# Reading a nanobody interface, replacement by replacement

The target is a type II restriction endonuclease from Bacillaceae, possibly a single domain of it.

Target sequence: MEEEIEYAVSQFDDFPATADMAEIARQIHHEVYKRKPFTPDLIILEWVKTEYSTFKALERHLYQEYLTEPFGEVEFLVEVSNTILNRRKSRAGKSLEHHVDYLFSSFNLPFSHPGRSEGNKKPDFLLPSNAAYADMSYPASDLIFLGSKTTCKDRWRQILNEANRIERKHLLTLQQGISPNQLNEMEDEKVTLVVPKPYHTLYPEQYRDRLWTVEKFIQFAVEKYKY

Starting nanobody, numbered sequentially along the chain: QVQLVESGGGLVQAGGSLRLSCAASGYTSNIRKMGWFRQAPGKEREGVAAMPTDVVITLYADSVKGRFTISRDKGKNTVYLQMDSLKPEDTATYYCAAFRRDDDGIPSVQWGQGTQVTVSS

Folding the sequences together gives this model.
Amino acid sequence: MEEEIEYAVSQFDDFPATADMAEIARQIHHEVYKRKPFTPDLIILEWVKTEYSTFKALERHLYQEYLTEPFGEVEFLVEVSNTILNRRKSRAGKSLEHHVDYLFSSFNLPFSHPGRSEGNKKPDFLLPSNAAYADMSYPASDLIFLGSKTTCKDRWRQILNEANRIERKHLLTLQQGISPNQLNEMEDEKVTLVVPKPYHTLYPEQYRDRLWTVEKFIQFAVEKYKY
Amino acid sequence: QVQLVESGGGLVQAGGSLRLSCAASGYTSNIRKMGWFRQAPGKEREGVAAMPTDVVITLYADSVKGRFTISRDKGKNTVYLQMDSLKPEDTATYYCAAFRRDDDGIPSVQWGQGTQVTVSS
């Protein structure tokens, strides 16, 4: 894995766009594992992990001169550090949604990314499409909302006002464990968590039956739309 | 057009194994995924397993997870369903499906004729 990452990053003289970075990470992972089968839950974690490792290697490659030379002035160190931190902040959270888009496209699911709903709000994913959501004759029970948040914290509540036609909303998260109080609040607001299978054991045992896997979500969409 | 030919069905005792094959021929370049569905008498057709053409990711129904394995050959035009630890409730007609998108992005499904799997107790 590390050798393939170092080879790939040596080819770049700048940071690619977030979608391209995600694609590069998926290609690196494919080159390493080739024909090994993965579940949706495992592959999403593998892609995110590979992208994080690739991005860190690219930072080391592109900032090599700053890492090997003394900073002559404090203000220069501050400028370089702020540039690095701002790049990390602006790119945070995009990784998961790019991989989910690719995963859904691979399974031929119908979706819009980004979604478009009331007041020009932009849910991460609307199934089967923005057009179906906007068509009031399309049954609301056949619409699916999926939000994606690498970590939930209190920001999960933002999804409650996105796509008001959809009563039960799904939220994909990579958060490793959520308190019983938050899990009860999510259920009270009709939010179903989608959590990759390996992380289910990090949640309180009595709440695990409420969790969906990524595989279960994809199967749910496949059965609903019959593509 | 695409033609799908299933094989490998039959009669087997509970706990036994079968391997289904589905070969796609004709215009296969727009196939995005292939999968297996089944239909028992008086029931709706249900998804069993699926696999995209271009990535090695597998999707299973909960009722078959751990017992059934989907795979494909190197050419990507033949998919297999290895069915182990078979139960009487697995008795159904099994259909191969190829899910396509045309140049305009419009989805369509090609179905096979089906192969009967009967699991006796």

Nothing here is measured: every structure and every statement about binding is a computed prediction.

## Design 1: R101K

The binder's R101, in CDR3, lies against target N108 and hydrogen-bonds to both its side chain and its backbone. With lysine here, predicted affinity is lower, so the starting sequence remains the working design.

K101 only grazes N108. Lysine keeps the charge, so the likely loss is arginine's flat guanidinium group, which can donate hydrogen bonds in several directions.

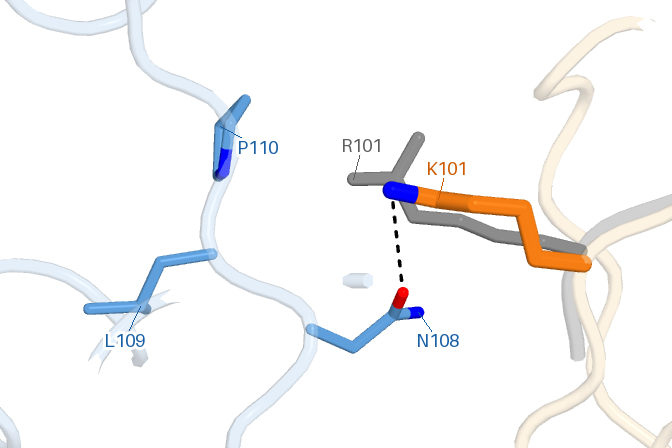
R101K beside target N108, L109 and P110, with the old side chain gray, the new one orange and target residues blue. Throughout, dashed lines are the polar contacts of just the one model drawn; only those that persist from model to model count as bonds in the text.

## Design 2: V56L, L59M, F99I

In the binder's CDR2, V56 rests on target R35, K36 and P37, and L59 on F107, E215, I218 and Q219. In CDR3, F99 touches target Y227. The modelled interaction gets weaker, and all three replacements are dropped.

The new side chains keep the old partners, and I99 also reaches target N108. Elsewhere, binder Y60 gains a backbone hydrogen bond to target Q219, while R32 loses target N108 and I57 loses target L103. These small shifts single out no culprit.

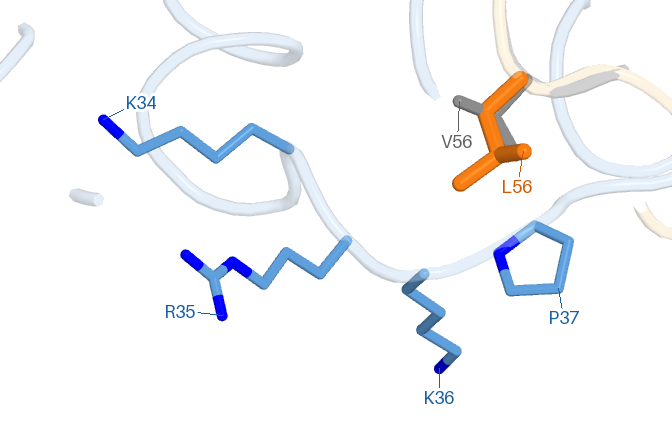
V56L with target K34, R35, K36 and P37.

## Design 3: R101I

Isoleucine replaces the binder arginine that hydrogen-bonds to target N108. The calculation strongly disfavors it, and R101 stays.

I101 still touches N108, but a hydrocarbon side chain cannot hydrogen-bond. Together with the lysine result, this suggests that the polar bonds matter more here than contact alone.

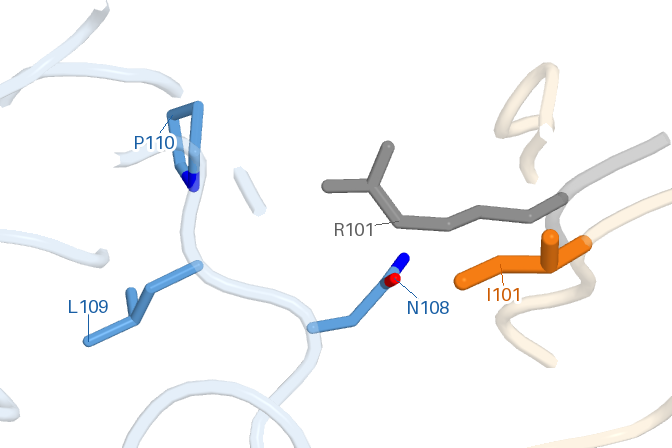
R101I with target N108, L109 and P110.

## Design 4: V56N

Binder V56 leans on the target's R35 to P37 loop, and its backbone pairs with that of F38. Asparagine leaves predicted affinity about the same and is not adopted.

N56 keeps the backbone pairing, gives up R35 and hydrogen-bonds to the backbone of target K34. The new polar bond may roughly offset the lost nonpolar contact.

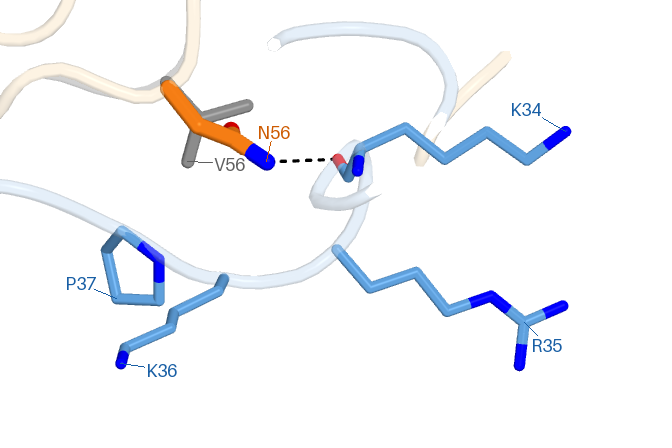
V56N with target K34, R35, K36 and P37.

## Design 5: P52A

The binder's P52, in CDR2, sits against S106 and F107 on a target helix. With alanine, the modelled interaction gets much weaker, so proline is retained.

The calculation cannot place this nanobody reliably, leaving no new contacts to read. Proline both restricts the backbone and offers a compact nonpolar ring, and losing either could unsettle CDR2.

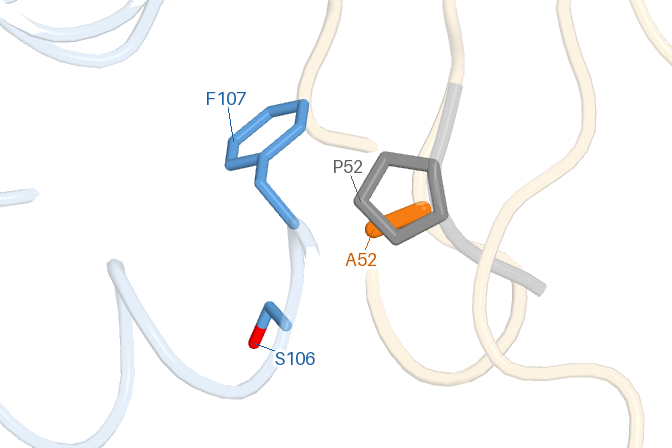
P52A with target S106 and F107.

## Design 6: R32G, P52M

Binder R32, in CDR1, touches target N108, while P52 meets S106 and F107. Predicted affinity is far lower for this pair, and neither replacement is kept.

Again no dependable binding geometry emerges. Losing the proline could be enough, given design 5, but glycine also removes a side chain and may loosen CDR1.

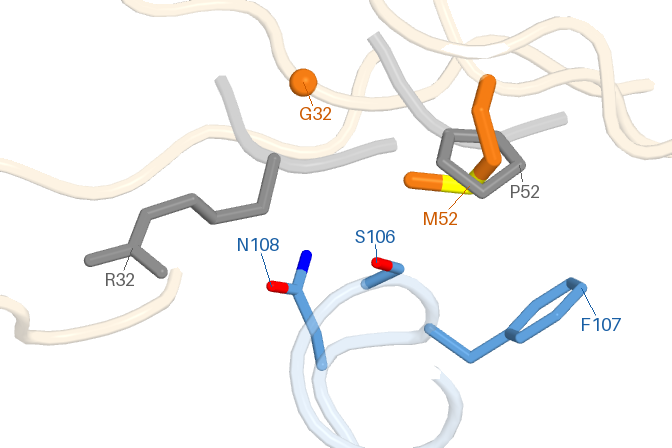
P52M and R32G with target S106, F107 and N108.

## Design 7: P52N, I57F, F99Y

Binder I57 fills a hydrophobic patch formed by target P40, I43, W47, L103 and F107. It is replaced along with P52, which borders F107, and F99, which touches target Y227. The combination is heavily disfavored by the calculation and is discarded.

The nanobody's position is too uncertain to interpret. Phenylalanine may crowd the patch, but the missing proline is an equally plausible cause.

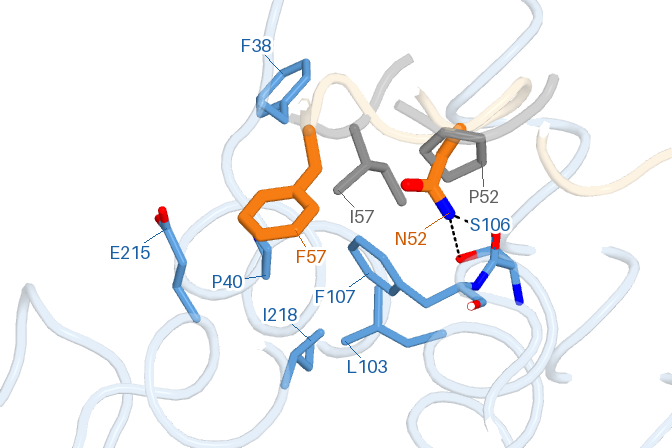
I57F and P52N with target F38, P40, L103, S106, F107, E215 and I218.

## Design 8: I57T, L59I, P107N

Binder I57 and L59 both contact target F107, with L59 extending to the helix bearing I218. The binder's P107, in CDR3, touches target Y227. The modelled interaction gets far weaker, and the working design is unchanged.

No trustworthy arrangement is found. Threonine would put a hydroxyl into a hydrophobic patch, and isoleucine branches closer to the backbone than leucine. Either might hurt, though the three effects cannot be separated.

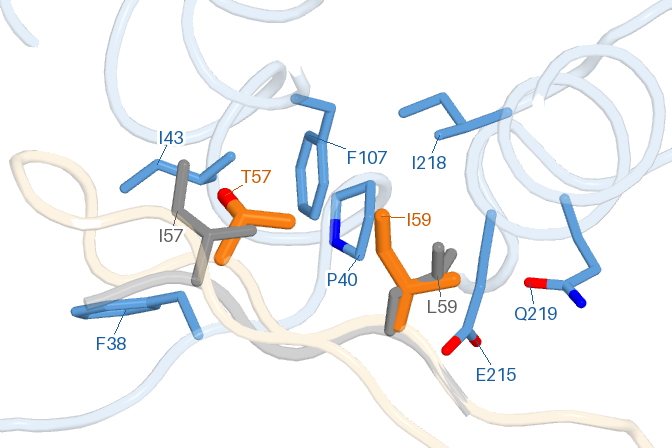
I57T and L59I, overlaid on the working design's pose, with target F38, P40, I43, F107, E215, I218 and Q219.

## Design 9: P107R

The binder's P107 has target Y227 as its only partner. With arginine, predicted affinity is higher, and this becomes the working design.

R107 hydrogen-bonds to the target's N108 side chain and to the backbone of N108 and L109, and it lies along P110 and Y227. Binder R101 gives up part of its hold on N108, and L59 loses target Q219. The gain probably comes from a long side chain that can reach the loop's carbonyl oxygens.

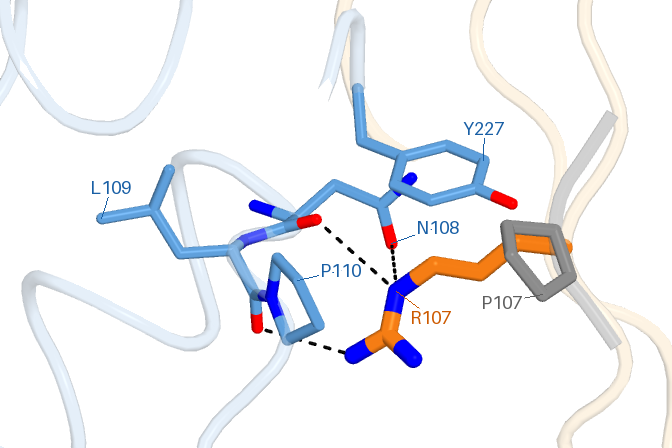
P107R with target N108, L109, P110 and Y227.

## Design 10: K33R, R100Y, R107G

Binder K33, in CDR1, hydrogen-bonds to the backbone of target F107 and Y227. In CDR3, R100 only brushes target N108, while R107 grips that loop. The calculation strongly disfavors the trio, so none is carried forward.

R33 keeps the F107 bond and reaches target V222 but loses the Y227 bond. Y100 remains marginal, and G107 has almost no contact, although binder R101 recovers its hold on N108. Losing R107's hydrogen bonds is a likely contributor, but it is not isolated here.

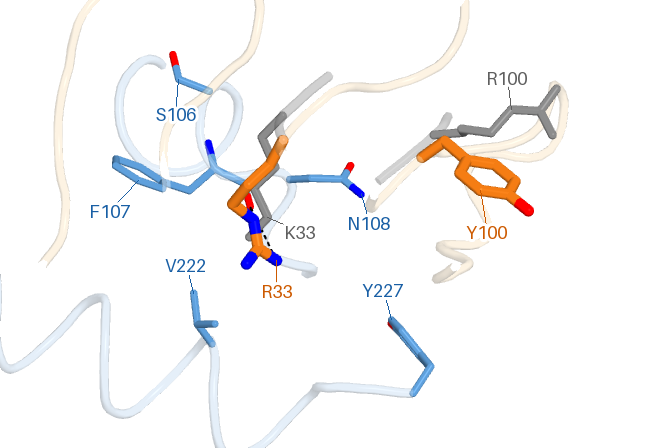
K33R and R100Y with target S106, F107, N108, V222 and Y227.

## Design 11: R32K, F99L

Binder R32 rests against target N108, and F99 against Y227. Both replacements are conservative. Predicted affinity is much lower, and the working design stands.

K32 leaves N108 and just skims target S106, and binder K33 also loses N108. L99 touches both N108 and Y227. A poorer CDR1 fit is possible, but the contacts do not explain so large a drop.

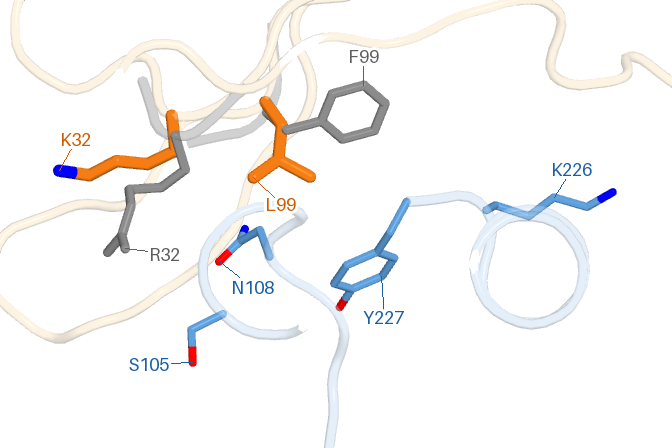
F99L and R32K with target S105, N108, K226 and Y227.

## Design 12: V56N, I57V

Binder V56 lies along target R35 to P37, and I57 occupies the hydrophobic patch. The modelled interaction gets stronger, and both replacements join R107 in the working design.

N56 hydrogen-bonds to the backbone of target K34. The shorter V57 keeps P40, I43, L103 and F107 but releases W47, which binder V55 takes up in exchange for target Y102. CDR2 may settle better around valine. V56N alone was neutral, which hints at a role for I57V, but that comparison preceded R107 and valine is never tried alone.

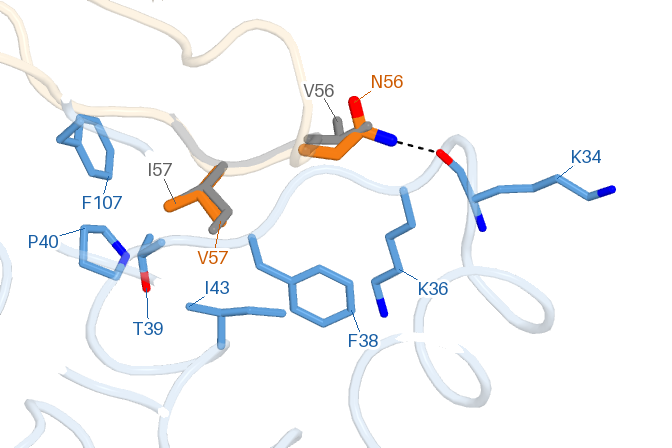
I57V and V56N with target K34, K36, F38, T39, P40, I43 and F107.

## Design 13: T58F

Binder T58, in CDR2, engages the target through a backbone hydrogen bond with F38. Phenylalanine is disfavored by the calculation, so threonine stays.

F58 preserves that bond and adds contact with target P37, F38 and T39, so the contacts do not account for the result. Perhaps the smaller, β-branched threonine better supports the extended backbone needed for pairing.

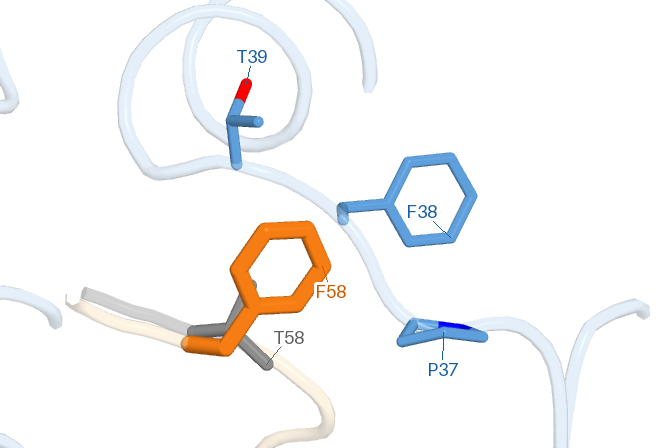
T58F with target P37, F38 and T39.

## Design 14: P52N

Binder P52, against target S106 and F107, now becomes asparagine with no accompanying replacement. Predicted affinity is far lower, and proline remains.

N52 keeps both partners and even hydrogen-bonds to S106. Since every design lacking P52 fares much worse, the likeliest explanation is that the ring holds CDR2 in shape, something an extra hydrogen bond cannot replace.

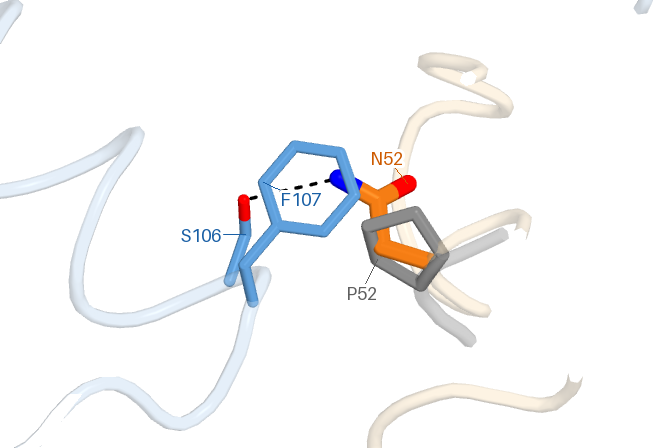
P52N with target S106 and F107.

## Design 15: R107S

Binder R107 spans target N108, L109, P110 and Y227. With serine, the modelled interaction gets weaker, so arginine is kept.

S107 retains only a hydrogen bond to N108. It appears too short to reach the loop's backbone or lie along P110 and Y227, consistent with arginine's advantage over proline.

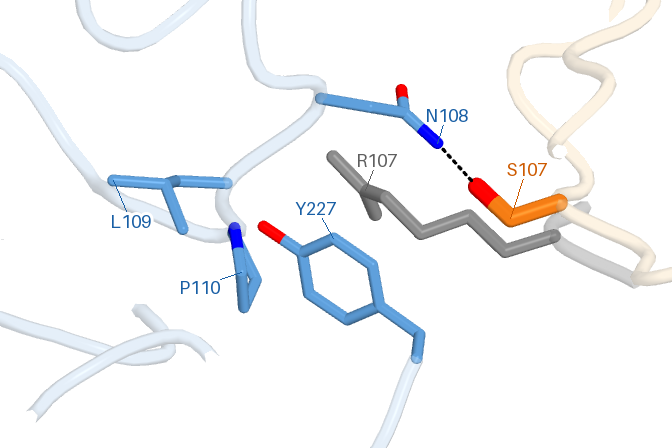
R107S with target N108, L109, P110 and Y227.

## Design 16: K33A, V55I, R100V

Binder K33 hydrogen-bonds to the backbone of target F107 and Y227, V55 in CDR2 touches target W47, and R100 scarcely meets N108. The calculation favors this combination, and all three replacements are adopted.

A33 loses the hydrogen bonds but still touches F107. I55 spans target W47, Y102 and S106, and V100 bonds to N108 through its backbone. Binder framework residue F37 now reaches target V222 and K226, though N56's bond to K34 and some other contacts disappear. Removing two long, charged side chains may allow a closer approach while isoleucine fills more space, but no single replacement can claim the gain.

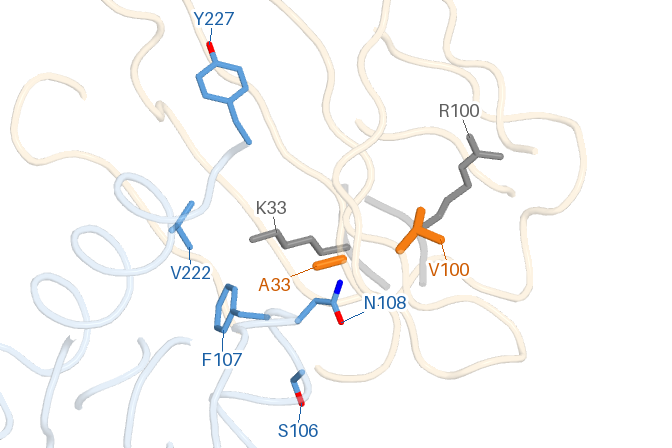
K33A and R100V with target S106, F107, N108, V222 and Y227.

## What this target wants from a binder

Design 16 is the best overall, carrying K33A, V55I, V56N, I57V, R100V and P107R. Its predicted affinity is far higher than that of the starting nanobody, and its interface is modelled with confidence.

Final sequence: QVQLVESGGGLVQAGGSLRLSCAASGYTSNIRAMGWFRQAPGKEREGVAAMPTDINVTLYADSVKGRFTISRDKGKNTVYLQMDSLKPEDTATYYCAAFVRDDDGIRSVQWGQGTQVTVSS

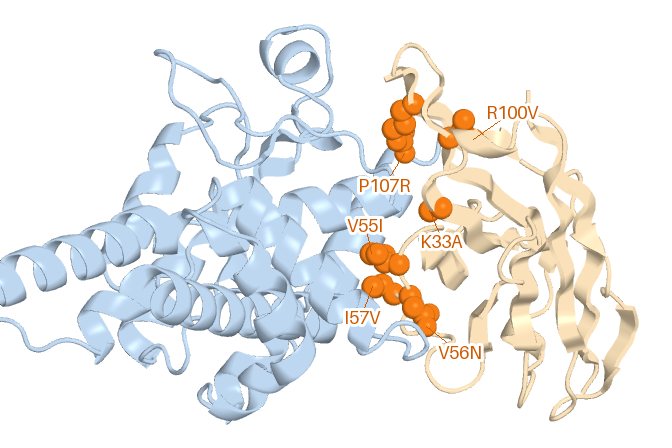
The whole final complex, with the target pale blue, the binder pale orange and side chains that differ from the start as orange spheres.

The predictions favor a nonpolar surface around target F107, supplied by binder A33, A50, P52, V57 and L59, with I55 covering nearby W47 and Y102. Proline is preferred at 52, while moderate aliphatic side chains suit 55, 57 and 59. Binder positions 56 and 58 pair with the backbone of target F38. Position 56 accepts valine or asparagine, and 58 prefers threonine to phenylalanine.

At the target's N108 loop, the predictions favor long hydrogen-bond donors, namely arginine at binder positions 101 and 107, whereas 33 and 100 can do without charge. The framework completes the modelled interface: binder K65 forms a salt bridge with target E215, while F37 and W111 lie against the target's C-terminal end.

The calculations argue against replacing P52, shortening either of those arginines, or adding an aromatic ring at 58. They also suggest caution at binder R32 and F99 and with polar or bulky residues at 57, though those replacements appear only in combinations.